Nanobody substitutions against an Actinomycetes polyketide cyclase family protein

The target was a polyketide cyclase / dehydrase and lipid transport protein from Actinomycetes.

Target sequence: MPLVDVLQETFVAAAPGLVADALAEPAVAADLWPELAVTVTQRRGLEGQRYVVRGAWIGTAELWLEPCADGVLVHSYLRLDPAAGPVSARAARREAARRRRTMRWGLWRHKDRIEAGRAPGTAAVGTMVDRTAR

Starting nanobody, numbered sequentially along the chain: QVQLVESGGGLVQAGGSLRLSCAASGFTDRISTMNWFRRAPGKEREFVAAISRTGAFTFYTDSVQGRFTISRDHAKNTVSLQMNSLRPEDTAVYYCAAKEFFRSPGDYYWGQGTRVTVSA

In silico complex, binder last:
């Protein structure tokens, strides 16, 4: 199990295509994982994208988009190990807690931005229900 | 592979309550949402409720909002549906459904179902 293993969820009440396009912007990864060297390794369209992390911490990140109800349940995860030398269990827990906070803030900011652009009364409810009911 | 087993169905009078449970086993660490669907006699299966992996987000179809509560025990790999203020139109076979991370939308693992009958 990686020393940093963080999963955050948020719900974005917007159409899957809109959410996917907005969350594919490079600024999103920078907000979620500041100070990490993050590179997209796979673009998955409506399902999001995968990333690799290099530097003092190495590992993987992902944004995975799951249509649900009238929007999209956004999963953000980050799995890191130190590139060199051991770190104490306490240092690892502090890093994980910090990453959890920055990911939560970043997801919330982008959720708020995306939902603010949505027209009043516009909903994706039928689309989400149809996709989850299969 | 994931296996889902529902329990807790039965006969209950209108206005009563029932608690359904769904136990998940197998390769469960890749499950994202847990869901309940139902199928009334002669009708298509319809969405009832869902809960996210962490339990932070819950979703309900309009006709059960405020009456049904979905909850999840991650340690036991179970999801429950507390059904209060039951009505005859809630009569159906209730199915537990799990969505795996990184699957196409609409792809679910399904349980066998548990029957709920609400008498007038």
């Amino acid at each position: 199990m990686p020393l940093v293993d963080v999963l955050q969820e948020t719900f974005v009440a917007a159409a899957p295509g809109l959410v996917a396009d907005a969350l594919a912007e490079p600024a999103v990864a920078a907000d979620l994982w500041p100070e990490l060297a993050v590179t997209v390794t796979q673009r998955r369209g409506l399902e999001g994208q995968r990333y690799v992390v290099r530097g003092a911490w190495i590992g993987t990140a992902e944004l995975w988009l799951e249509p649900c109800a009238d929007g999209v349940l956004v999963h953000s995860y980050l799995r890191l190990d130190p590139a060199a030398g051991p770190v104490s269990a306490r240092a690892a827990r502090r890093e994980a807690a910090r990453r959890r906070r920055t990911m939560r803030w970043g997801l919330w900011r982008h959720k708020d931005r995306i939902e603010a652009g949505r027209a009043p009364g516009t909903a994706a409810v039928g689309t989400m229900v149809d996709r989850t009911a299969r | 592979q994931v296996q889902l087993v529902e329990s807790g169905g039965g006969l209950v009078q209108a206005g009563g309550s029932l608690r359904l449970s769904c136990a998940a086993s197998g390769f469960t660490d890749r499950i994202s949402t847990m869901n309940w669907f139902r199928r009334a006699p002669g009708k298509e299966r319809e969405f009832v409720a869902a809960i996210s992996r962490t339990g932070a987000f819950t979703f309900y179809t309009d006709s059960v909002q405020g009456r049904f509560t979905i909850s999840r025990d991650h340690a036991k790999n179970t999801v429950s549906l507390q059904m209060n203020s039951l009505r005859p139109e809630d009569t159906a076979v209730y199915y537990c459904a799990a969505k795996e991370f990184f699957r196409s939308p609409g792809d679910y693992y399904w349980g066998q179902g548990t029957r709920v009958t609400v008498s007038a």

All structures and effects on binding here were computed rather than measured, and reflect how a structure prediction judged each interface.

With S52→H in CDR2, the nanobody was predicted to bind far less avidly than the starting sequence. The serine had hydrogen bonded to target E9 and rested against target L73, while the histidine variant could not be placed reliably. The ring may have been too bulky for that spot.

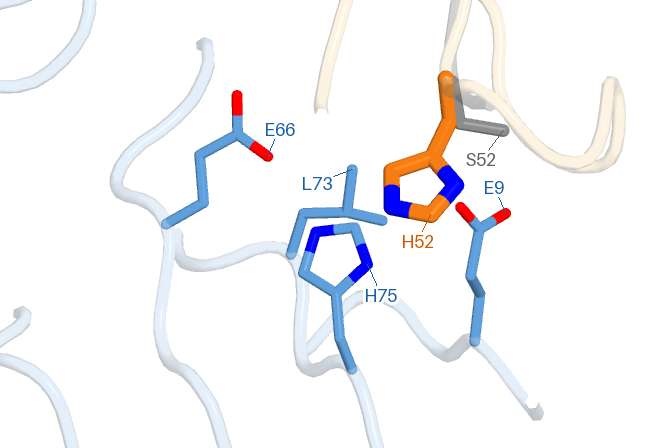
S52→H, overlaid on the earlier pose, with the old side chain gray, the new one orange and target E9, E66, L73 and H75 blue. Only one of the repeated predictions is pictured each time, with dashes for its possible hydrogen bonds; the text counts only contacts that most of the models share.

The S32→I variant's affinity was estimated to be far lower than that of the parent sequence. In CDR1, S32 had touched target W64 and hydrogen bonded to target E66. Isoleucine has no hydroxyl to offer that carboxylate, which may explain why no convincing complex emerged.

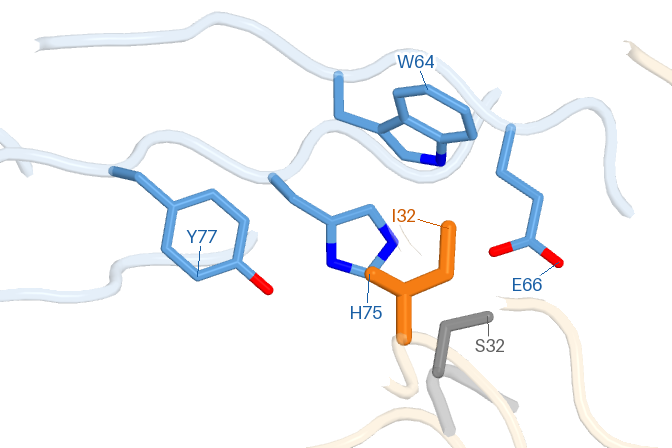
S32→I beside target W64, E66, H75 and Y77.

For G106→R in CDR3, predicted affinity improved over the parent sequence. Neither residue contacted the target consistently, but binder K99 gained a salt bridge with target E66, and binder P105 settled against target W64. The effect was probably indirect, perhaps because replacing a flexible glycine changed how the loop sat. R106 was carried forward.

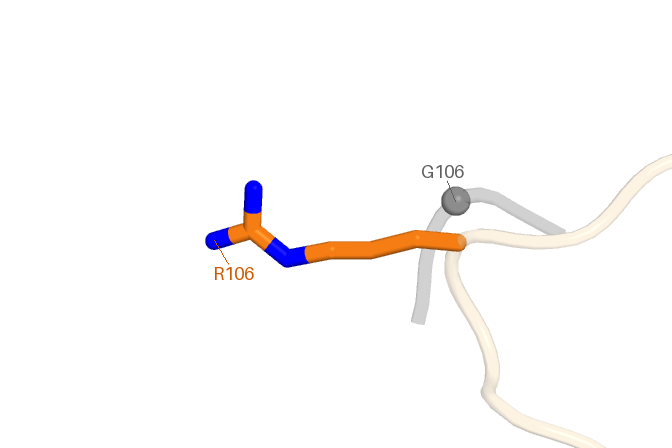
G106→R, with the old binder overlaid on the new pose and no target residue near enough to draw.

With F57→G in CDR2, the nanobody was expected to bind far less avidly than the new parent sequence. The phenyl ring had lain across target E9, T10, F11 and L73. Glycine has no side chain to cover that strand surface, a likely reason the variant found no dependable binding position.

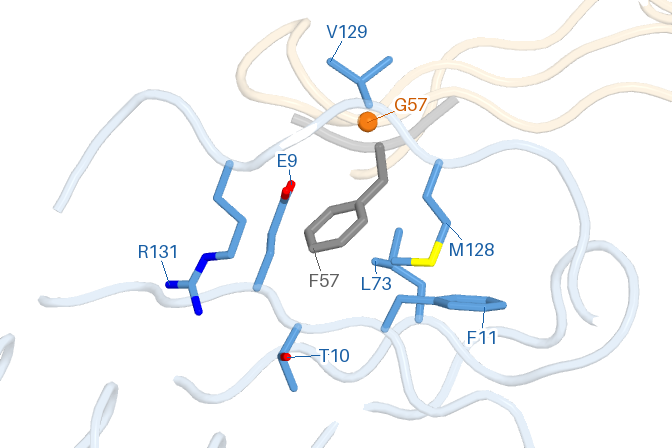
F57→G, overlaid on the earlier pose, with target residues including E9, T10, F11 and L73.

The F59→K variant's computed affinity fell far below that of the parent sequence. This CDR2 phenylalanine had packed against target F11, C68 and A69, and with lysine the docking became uncertain. A flexible, charged side chain was presumably a poor match for that largely nonpolar patch.

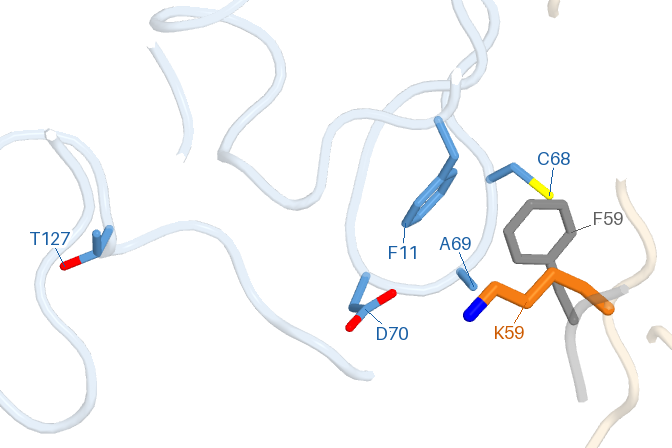
F59→K near target F11, C68, A69 and D70.

For S52→T, modelled affinity diminished sharply versus the parent sequence. Serine had hydrogen bonded to target E9, and although threonine keeps a hydroxyl, the variant gave no trustworthy arrangement. Its extra methyl group may have crowded the site or turned the hydroxyl away.

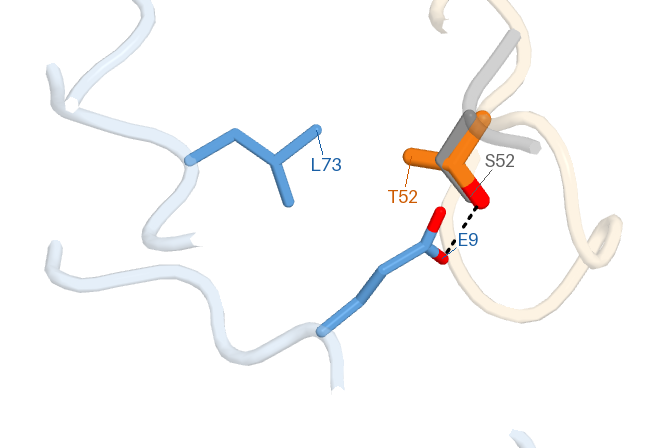
S52→T beside target E9 and L73.

With T33→N in CDR1, the prediction was for much weaker binding than the parent sequence offered. Threonine had both packed against target E66 and hydrogen bonded to it, whereas the variant's placement was unresolved. Asparagine can also donate hydrogen bonds, so its different reach and shape were plausible causes.

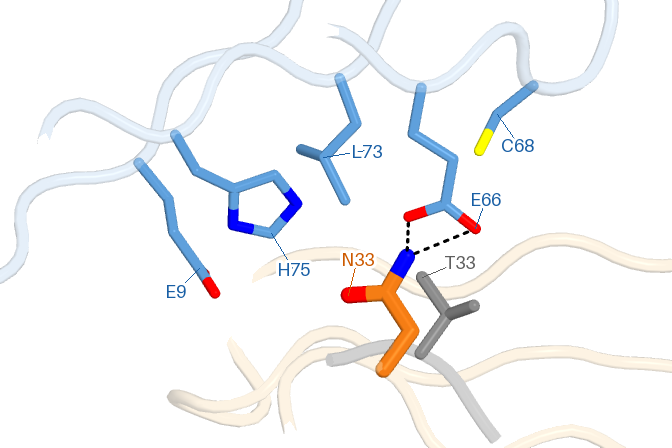
T33→N among target E9, E66, C68, L73 and H75.

The T33→V variant's affinity was estimated to be far lower than that of the parent sequence, and its contacts could not be assigned with confidence. Valine nearly matches threonine in shape but has a methyl in place of the hydroxyl. Together with the asparagine result, this suggested that target E66 needed a precisely placed donor here.

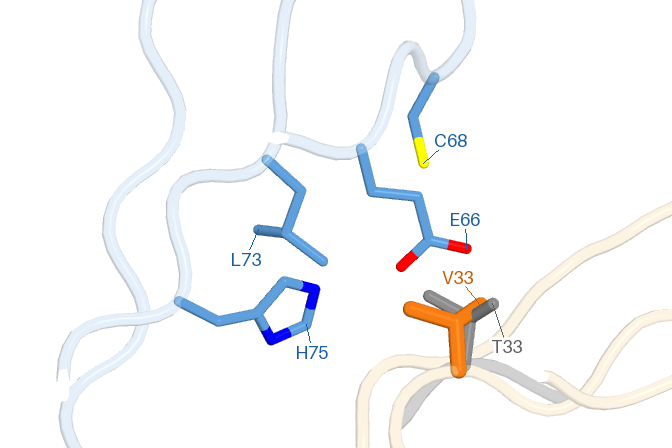
T33→V among target E66, C68, L73 and H75.

For S52→K, predicted affinity dropped steeply from the parent sequence. Lysine could in principle replace the serine's hydrogen bond to target E9 with a salt bridge, yet no reliable complex formed in the model. The side chain was probably too long to use a partner so close by.

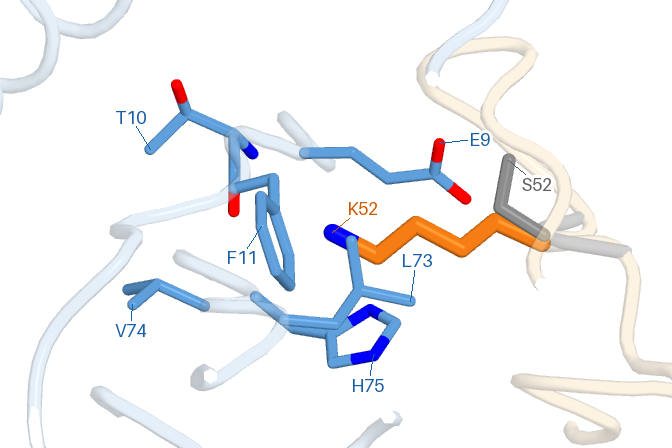
S52→K, overlaid on the earlier pose, with target residues including E9, F11, L73 and H75.

With S52→V, the nanobody was expected to bind far less avidly than the parent sequence. Valine could not keep the hydrogen bond to target E9, and the binding mode was left in doubt. It also branches at the beta carbon as threonine does, a shape this position seemed to tolerate poorly.

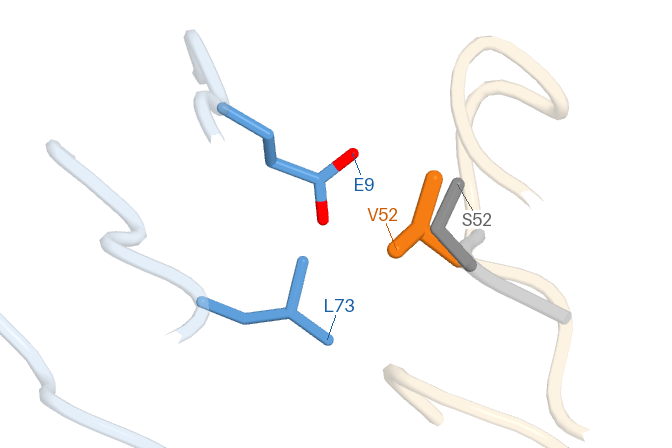
S52→V beside target E9 and L73.

The R103→L variant's affinity was estimated to be lower than that of the parent sequence. Either residue at this CDR3 position made a backbone hydrogen bond to target W64, so the contacts did not explain the decline. The arginine stayed.

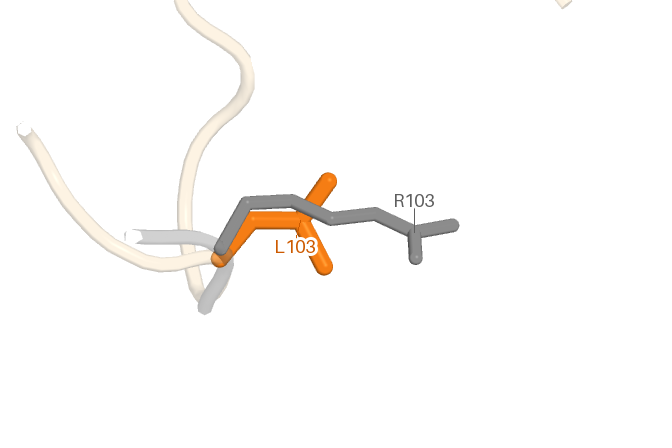
R103→L, with no target residue near enough to draw.

For K99→R in CDR3, predicted affinity improved greatly over the parent sequence. Arginine kept the lysine's packing and salt bridge with target E66 and added a hydrogen bond to the backbone of target P67. Its broad guanidinium group, rich in donors, was apparently able to serve both partners at once.

The nanobody also shifted on the target. Binder T33 gained a backbone hydrogen bond to target E66, and binder S52 and F59 came against target L73. Binder R30 moved away from the like charge of target R79, while binder P105 lost touch with target W64. Some of the benefit may have come from this reseating. R99 joined R106 in the parent sequence.

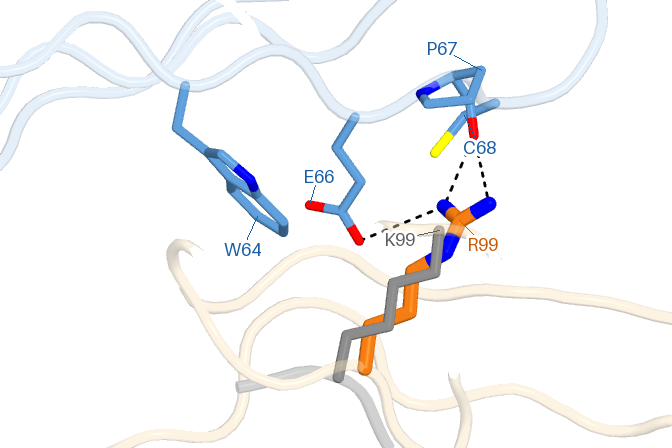
K99→R beside target W64, E66, P67 and C68.

With F57→H, the nanobody was predicted to bind about as avidly as the updated parent sequence. Histidine still lay against target E9, F11 and L73, giving up only the contact with target T10. A smaller, more polar ring apparently gave enough of the coverage that glycine had lacked. With no clear gain, F57 was kept.

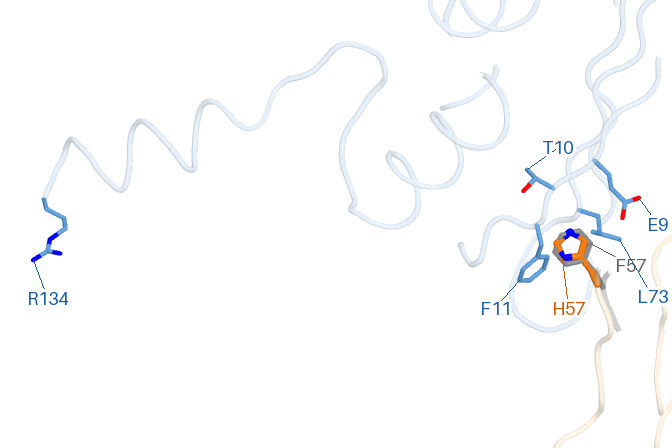
F57→H near target E9, T10, F11 and L73.

The S52→N variant's affinity was estimated to be close to that of the parent sequence. Asparagine kept the hydrogen bond to target E9 but not the packing against target L73. The nanobody moved, losing the backbone bond from its T33 to target E66, the contact of its R53 with target L7, and the bond from its T54 to target E9.

A compact donor without beta branching seemed acceptable here. However, only asparagine was tried with R99 present, so that background may have cushioned the change. S52 remained.

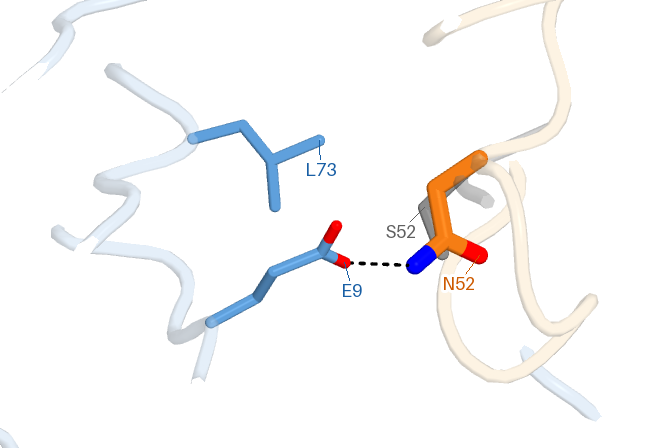
S52→N beside target E9 and L73.

For F57→W, modelled affinity was roughly retained from the parent sequence. The indole covered target E9, T10, F11 and L73, just as the phenyl ring had. Its extra area found no new partner, and the substitution was not carried forward.

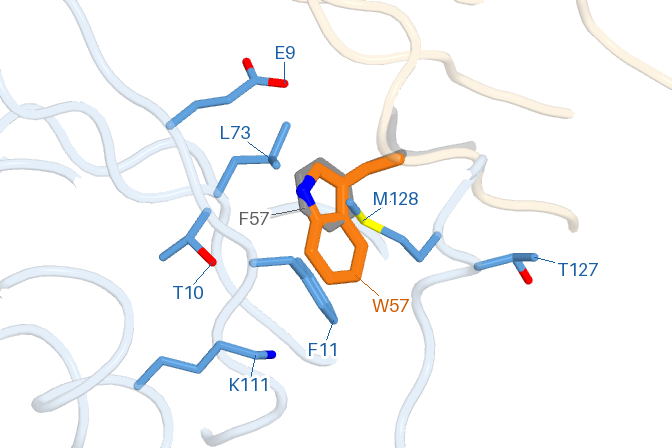
F57→W with target residues including E9, T10, F11 and L73.

With F57→R, the nanobody was expected to bind less avidly than the parent sequence. In a shifted complex, arginine still touched target F11 and L73, but lost target E9 and T10 and sat near the positive charge of target K111. Reduced coverage and repulsion could both have contributed.

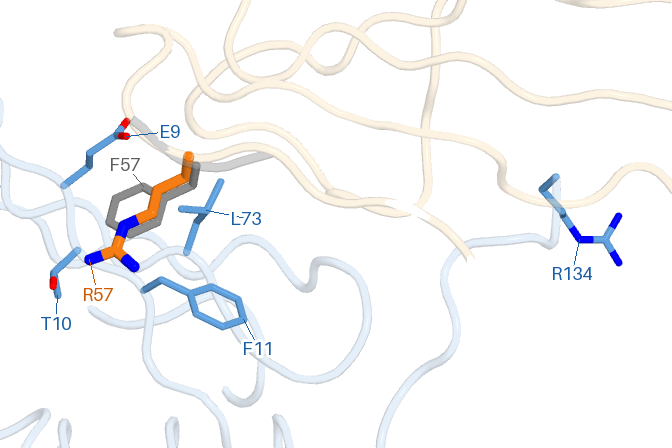
F57→R near target E9, T10, F11, L73 and R134.

The F101→W variant's computed affinity was far lower than that of the parent sequence. In CDR3, tryptophan kept the phenylalanine's contacts with target L7, W64 and H75 and also reached target Y77. The nanobody moved, however. Although its R53 gained a backbone hydrogen bond to target E9, its T33 lost the backbone bond to target E66, and its S52 and F59 left target L73. The larger ring may have levered the other loops out of place.

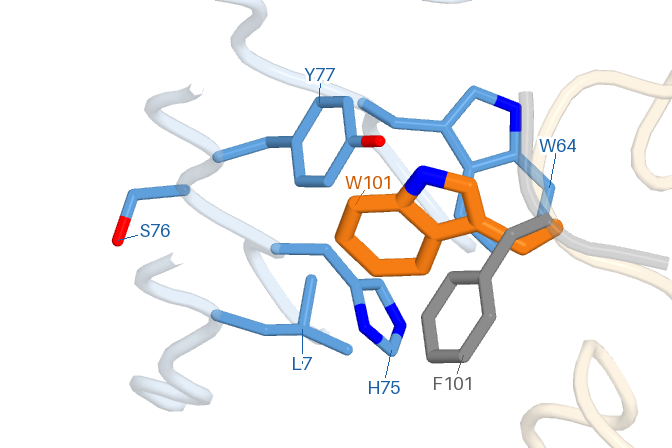
F101→W among target L7, W64, H75, S76 and Y77.

The best design overall was K99→R + G106→R, which had a confidently modelled interface and was predicted to bind far better than the starting nanobody.

Final sequence: QVQLVESGGGLVQAGGSLRLSCAASGFTDRISTMNWFRRAPGKEREFVAAISRTGAFTFYTDSVQGRFTISRDHAKNTVSLQMNSLRPEDTAVYYCAAREFFRSPRDYYWGQGTRVTVSA

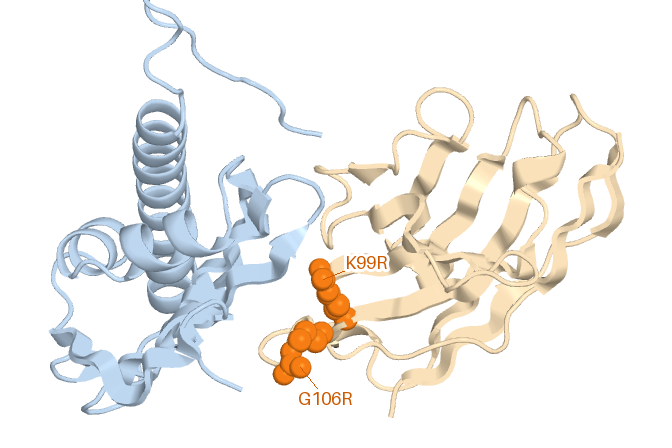
The final complex, with the target pale blue, the binder pale orange and the K99→R + G106→R side chains as orange spheres.

The predictions favored a binder that gave two strand glutamates on the target well placed partners. Target E66 took hydrogen bonds from binder S32 and T33 and a salt bridge from position 99, where arginine outdid lysine and also reached the target's backbone. Target E9 took hydrogen bonds from binder S52 and T54. Small hydroxyl side chains suited these hydrogen bonding sites, with asparagine tolerated at 52 alongside R99.

Around those polar contacts, the predictions favored aromatic packing: a ring at binder 57 (phenylalanine, histidine or tryptophan) over target F11 and L73, phenylalanine at 59 against target F11, C68, A69 and L73, and phenylalanine at 101 against target L7, W64 and H75. Binder F102 covered target E62, W64 and Y77 but, like T54, was never varied. Arginine was preferred at binder 103 and 106, without a side chain contact to account for it.

The changes to avoid, by the same predictions, were aliphatic replacements at binder 32 and 33, asparagine at 33, bulky or beta-branched residues at 52, glycine or arginine at 57, lysine at 59, tryptophan at 101 and leucine at 103.